# Design review: a minibinder for a fish S100-type protein

The target is a protein with an S100/CaBP-9k-type calcium-binding subdomain, from the spiny-rayed fishes (Acanthomorphata).

Target sequence: MTMTDLETSMATIIAVFQKYSEREGDKHKLKKSELKDLLHDELPDLMAHVKDQAALDSLMESLDSDGDAECDFQEFMTFISMVTVCCHEFFEHEDE

The starting design is a helical minibinder of 88 residues: SERRRLKLIRLRIQVMVLVAQQAAAENGGRGEVEFLVRALKRTIRRLRAEGVDDLEMLLEIARESIKLIMGPTEDAERVARELRRALQ

Backbone model:
Amino acid sequence: MTMTDLETSMATIIAVFQKYSEREGDKHKLKKSELKDLLHDELPDLMAHVKDQAALDSLMESLDSDGDAECDFQEFMTFISMVTVCCHEFFEHEDE
Amino acid sequence: SERRRLKLIRLRIQVMVLVAQQAAAENGGRGEVEFLVRALKRTIRRLRAEGVDDLEMLLEIARESIKLIMGPTEDAERVARELRRALQ
Repeated sequence: MTMTDLETSMATIIAVFQKYSEREGDKHKLKKSELKDLLHDELPDLMAHVKDQAALDSLMESLDSDGDAECDFQEFMTFISMVTVCCHEFFEHEDE
Repeated sequence: SERRRLKLIRLRIQVMVLVAQQAAAENGGRGEVEFLVRALKRTIRRLRAEGVDDLEMLLEIARESIKLIMGPTEDAERVARELRRALQ
């Protein structure tokens, strides 16, 4: 059976998370190094605006809502949702 | 928890700074200050509508996020100043 575009997109998001979380340690969470790699490799245009380590650390600290130094899938999805909503808002305003 | 709530607010503001910078870069760098002020004003208004109504806290988080991501530049100071004026 063929998956819809939305189903494919959701499966891809999960697969990207797993690609980085399965490298070391708890294979269901992203360590800081894995999260850093994910952000730079998968969102390079956005991350080009993160100019130094202090900015990157602050962003990653905000992603880690529980303070456990790792990013679980729900925290990752919260971030993806925020980015997607923000981008969608700019698409709406391009037509103005 | 209050700590988690503040982290989510900060994340939302940080993400909007990054997205607005990317949008400005796609527009040839033109109007970056204007893009950031408009985007952050909307974000803060939405947060306030959701019940996060401590404007001074939101403006301070925004100022910190702008300075951190853009660096301590004249444009960063202008964004923070214009954002405060627009919301007060």

The target site is mostly helical, spanning parts of D45 to G67 and T78 to E94. It combines hydrophobic residues such as L46, L59, F79, M82 and F90 with acidic ones such as E61 and E89. All structures and binding outcomes here are predicted, not measured.

Each variant is made from, and compared with, the best design so far: the incumbent.

## V19->Y

Swapping V19->Y in binder helix 1 is predicted to diminish binding sharply. Valine rests against target C86 and C87, while tyrosine also reaches L46 and F90. Touching more of the target does not help, perhaps because the ring is too bulky here.

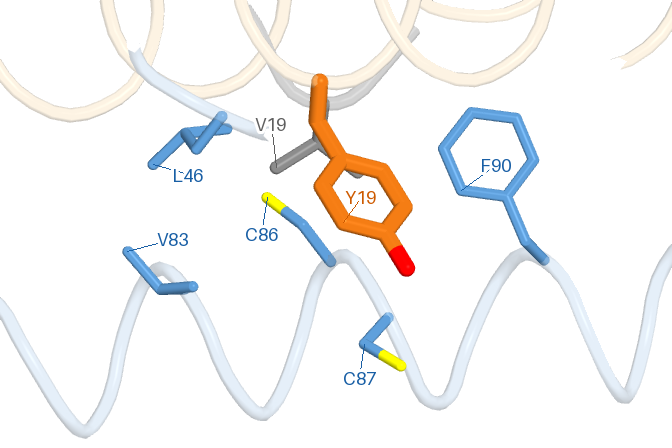
V19->Y beside target L46, C86, C87 and F90, with the old side chain gray, the new one orange and target residues blue. Each close-up shows one of several predicted models, with close polar atoms joined by dashes; a bond that most other predictions lack is treated as absent in the text.

## L8->M and L11->I

With L8->M and L11->I in helix 1, computed binding goes down. Methionine settles against target T78 and M82, which L8 only grazes. Isoleucine keeps leucine's partners, target S62, L63 and M82, and adds L59, but binder V15 loses M82. Isoleucine's branch near the backbone may disturb the packing, though neither swap is tested alone.

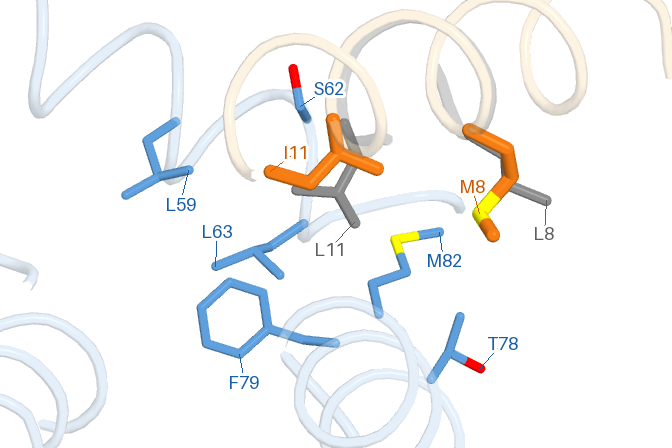
L8->M and L11->I with target L59, S62, L63, T78 and M82.

## K7->Y and M70->K

The variant combining K7->Y in helix 1 and M70->K in helix 3 comes out far behind in the prediction. Tyrosine hydrogen-bonds to the backbone of target S62 and L63, but gives up lysine's salt bridge to E61 and bond to the D64 backbone. Binder Q14 also loses its hydrogen bond to target S58. Position 70 hardly meets the target in either form, making K7->Y the likelier cause.

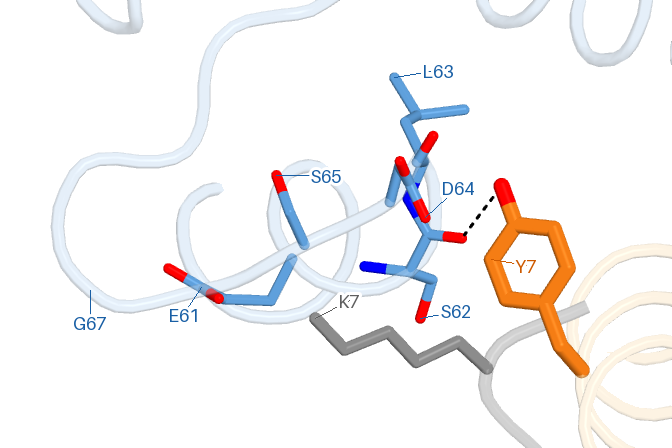
K7->Y beside target residues E61 to S65.

## V19->Q, Q22->H and R46->N

Together, V19->Q and Q22->H in helix 1 and R46->N in helix 2 give a poorer predicted binder. Q19 puts a polar amide against target C87 and F90 and leaves C86. H22 stays on target D45 but lacks glutamine's hydrogen bond to H49, and the neutral N46 cannot keep the salt bridge to target E89. Any of these could contribute.

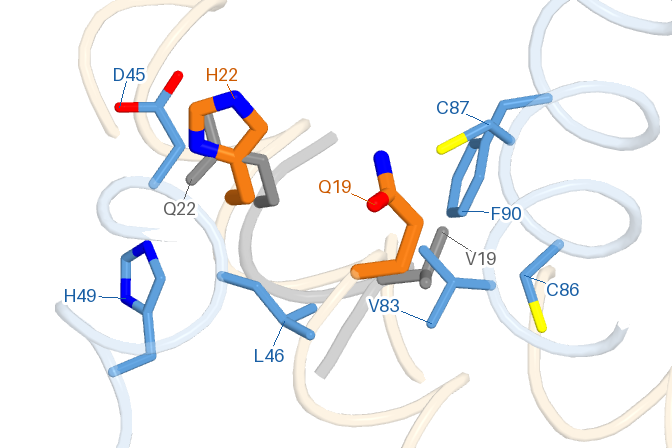
V19->Q and Q22->H with target D45, H49, C87 and F90.

## L68->V

L68->V in helix 3 leaves computed binding about level. Leucine spans target A54, A55 and S58, whereas the shorter valine reaches only A55. A salt bridge appears between binder R10 and target E61, so the lost packing may be either minor or offset. The starting design remains the incumbent.

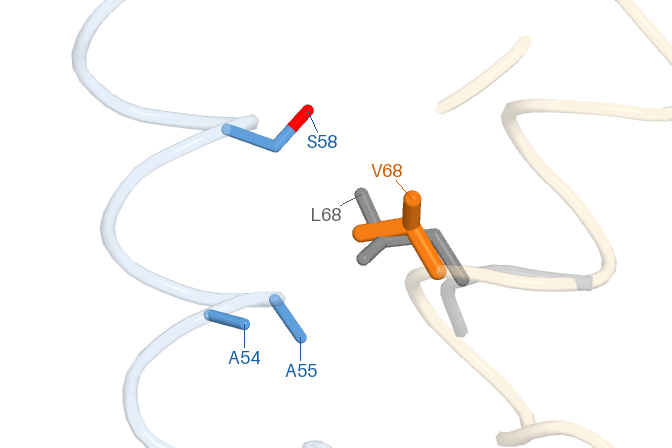
L68->V facing target A54, A55 and S58.

## Q21->L

Q21->L in helix 1 is predicted to boost binding. Both side chains lie against target H49, so the contacts do not explain the gain. Leucine may offer the histidine ring a better nonpolar surface, or steady the binder helix. This variant becomes the incumbent.

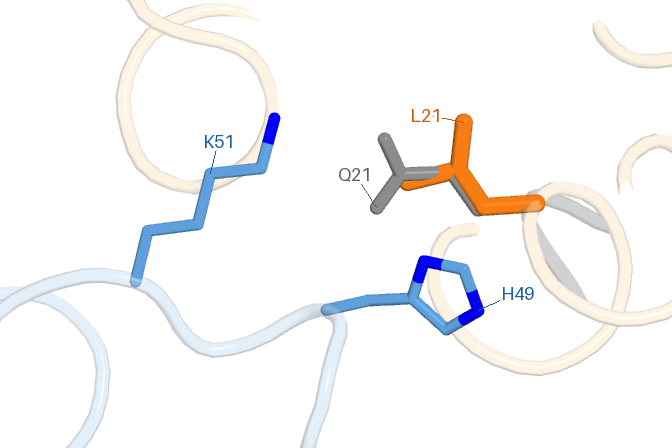
Q21->L near target H49 and K51.

## V19->Y alongside L21

On the new incumbent, V19->Y comes out behind in the prediction. Valine here already touches target C86, C87 and F90. Tyrosine adds L46 and V83, but binder V15 loses target F79 and M82, and binder A20 loses target F90. The ring seems to gain its contacts at its neighbours' expense.

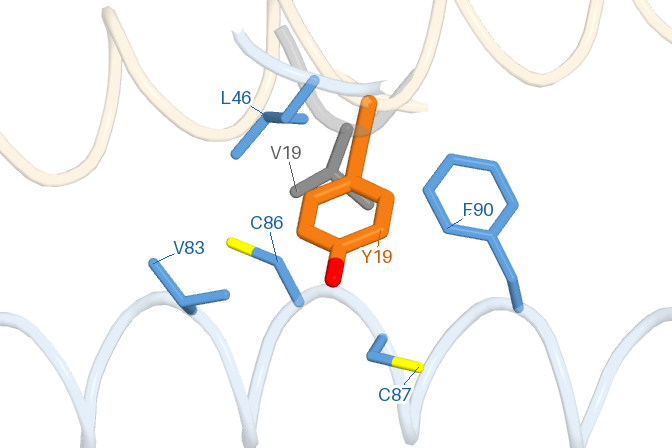
V19->Y among target L46, V83, C86, C87 and F90.

## R4->N

Computed binding goes down with R4->N, near the start of helix 1. Both residues touch target S65, and the contact that disappears, binder A20 on target F90, is distant. The contacts offer no clear explanation, although a positive charge may suit this acidic target loop.

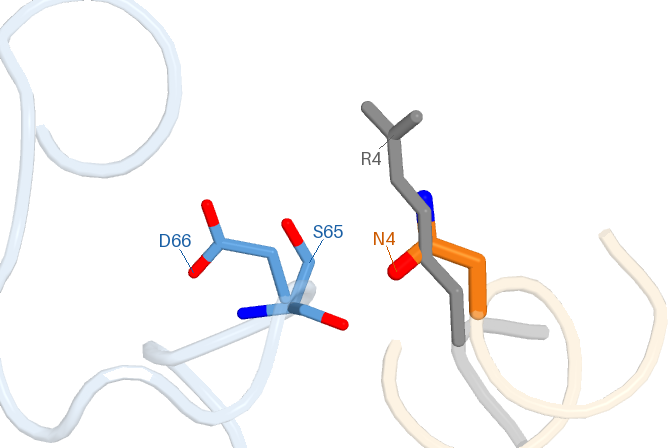
R4->N beside target S65 and D66.

## A23->I

A23->I in helix 1 makes little difference to predicted binding. Alanine and isoleucine both meet target F90, and binder L18 picks up target L59. Extra hydrophobic bulk at position 23 apparently adds little, and the swap is not kept.

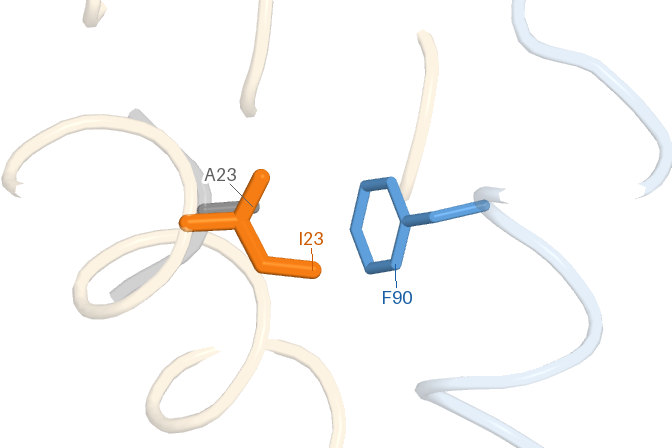
A23->I next to target F90.

## L11->I and L21->R

Pairing L11->I with L21->R in helix 1 yields a much poorer predicted binder. Isoleucine again adds target L59, and arginine stays on target H49 while bonding to its backbone. However, binder K7, R12 and Q14 lose their packing against target S65, M82 and L59, respectively. The helix may sit less well, and either swap could be responsible.

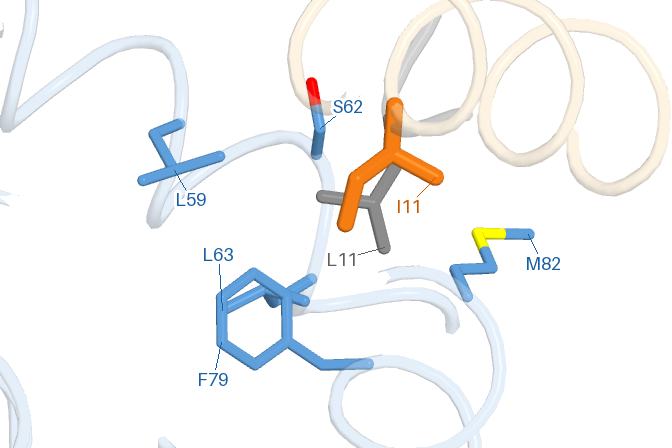
L11->I among target L59, S62, L63, F79 and M82.

## A23->R and F35->I

With A23->R in helix 1 and F35->I in helix 2, computed binding goes up. Both positions stay against target F90, and arginine adds a salt bridge to target E94, although binder Q22 loses its hydrogen bond to target H49. Since isoleucine at 23 changes little, the charge pair is a plausible cause, but F35->I may contribute. Both swaps carry forward.

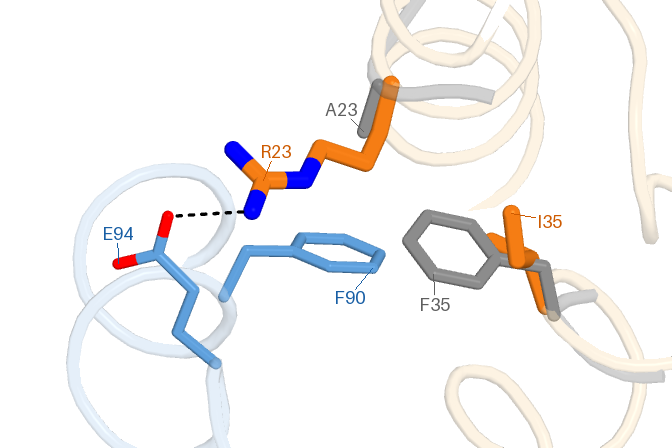
A23->R and F35->I with target F90 and E94.

## V19->F, A25->T and R46->F

V19->F and A25->T in helix 1, with R46->F in helix 2, are predicted to diminish binding greatly. F19 gains target L46 and V83 but leaves F90, and binder V15 again loses target F79 and M82. Binder F46 forfeits the salt bridge to target E89, which binder R12 takes up. Position 25 only skims target H49 either way. Crowding at 19 would fit the tyrosine results, but is not isolated here.

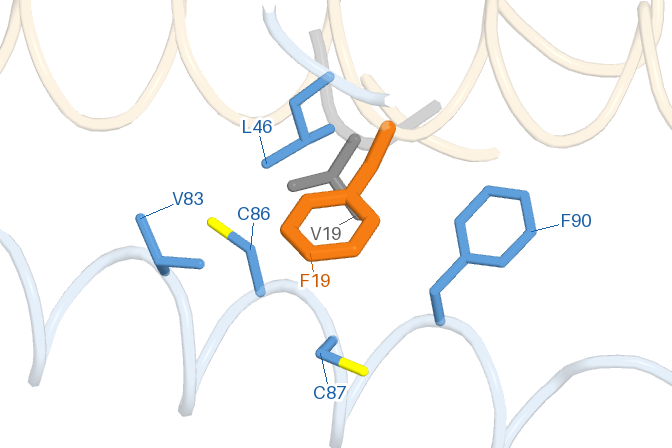
V19->F among target L46, V83, C86, C87 and F90.

## K7->E

The helix 1 swap K7->E makes a poorer predicted binder. Lysine pairs with target E61 and hydrogen-bonds to the D64 backbone, whereas glutamate scarcely engages this stretch. Charge repulsion is a reasonable explanation, and both replacements tried at position 7 remove the same salt bridge.

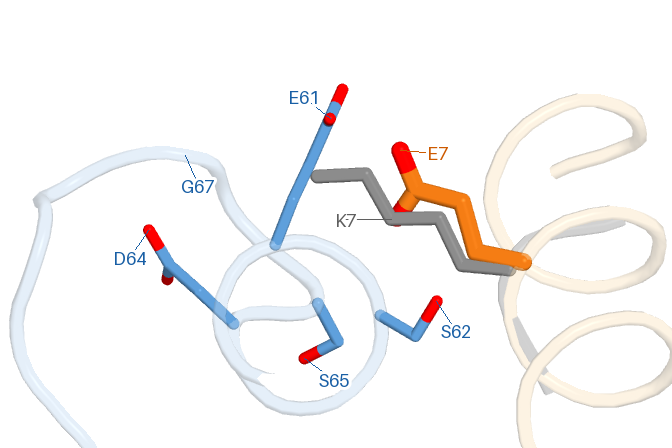
K7->E beside target E61, S62, D64 and S65.

## M16->T, L68->E and I69->F

The variant with M16->T in helix 1 and L68->E and I69->F in helix 3 comes out ahead in the prediction. Threonine largely gives up methionine's contacts with target C86 and F90. E68 keeps target A55, leaves A54 and hydrogen-bonds to S58. Where I69 only brushes target H49, F69 lies against V50 and A55. Closer engagement by helix 3 may explain the gain, though no swap can be credited alone. All three enter the incumbent.

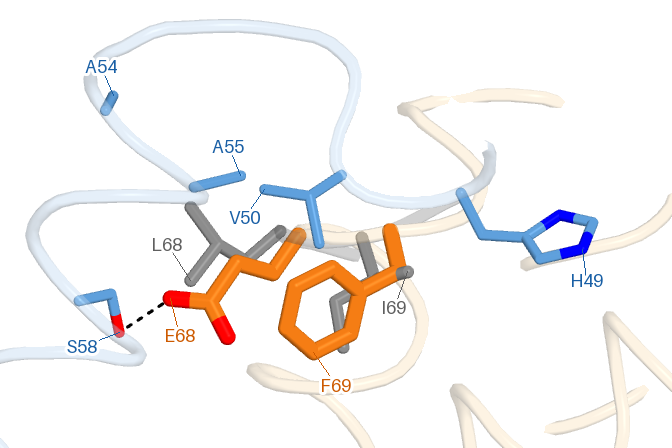
L68->E and I69->F with target H49, V50, A55 and S58.

## Q14->L, A20->Y and Q22->V

Computed binding goes down when helix 1 carries Q14->L, A20->Y and Q22->V. L14 keeps target L59 but loses glutamine's hydrogen bonds to S58 and S62. V22 touches target D45 and L46 without the former bonds to L46 and H49. Y20 reaches much further than alanine, contacting target C86 and F90 and bonding to E89. The lost polar bonds may outweigh that addition, or the tyrosine may itself fit poorly.

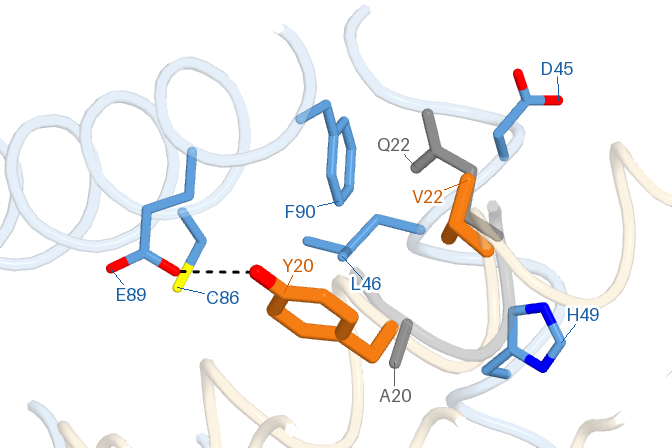
A20->Y and Q22->V with target D45, L46, H49, C86, E89 and F90.

## L11->I and L18->A

L11->I plus L18->A, both in helix 1, comes out far behind in the prediction. Binder L18 spans target L46, H49, V50 and L59, of which alanine retains only L46. Position 11 loses target F79, and binder K7 loses its salt bridge to target E61. An underfilled hydrophobic patch probably contributes, although every variant containing L11->I also falls behind.

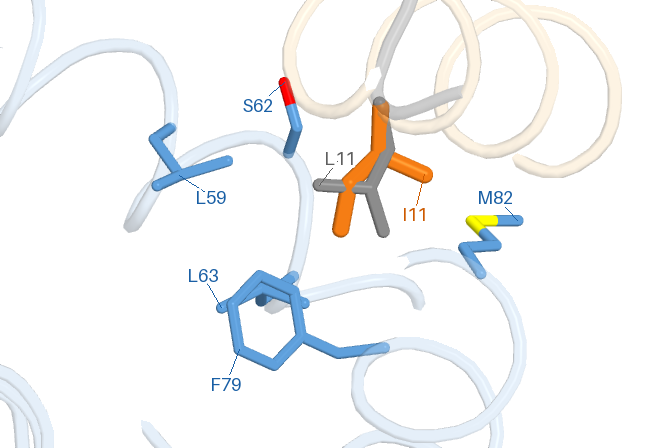
L11->I beside target L59, S62, L63, F79 and M82.

## The final design

The best design carries M16->T, Q21->L, A23->R, F35->I, L68->E and I69->F. It is a far better predicted binder than the start, and its interface is modelled with confidence.

Final sequence: SERRRLKLIRLRIQVTVLVALQRAAENGGRGEVEILVRALKRTIRRLRAEGVDDLEMLLEIARESIKEFMGPTEDAERVARELRRALQ

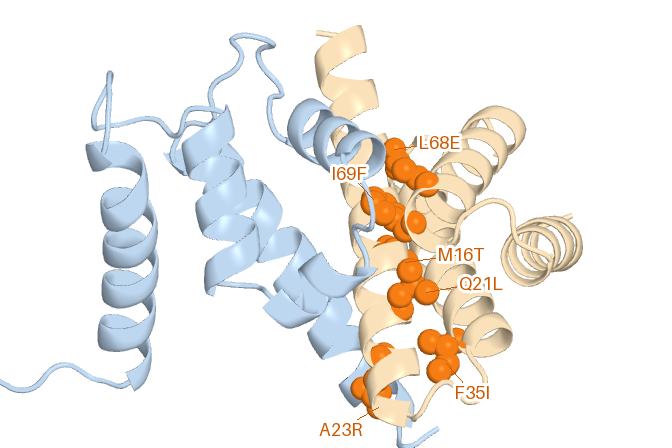
The final complex, with the target pale blue, the binder pale orange and side chains that differ from the start as orange spheres.

## What this target wants from a binder

The predictions favor an aliphatic face on binder helix 1: L11 and V15 against target F79 and M82, L18 across target L46, V50 and L59, a compact V19 at target C86 and C87, and leucine at 21 against target H49.

Around that face, they favor positive side chains, with binder R4, K7, R23 and R46 pairing with target D66, E61, E94 and E89, respectively. Binder Q14 and Q22 supply hydrogen bonds. On helix 3, the favored combination has E68 bonding to target S58 and an aromatic F69 on target V50 and A55.

Single swaps support the choices at binder positions 4, 7, 19 and 21, while the rest depend on grouped swaps or contacts alone. The predictions argue against a bulky ring at 19 and against removing the positive charge at 4 or 7. More tentatively, they disfavor isoleucine at 11, alanine at 18, nonpolar residues at 14 and 22, and losing arginine at 46.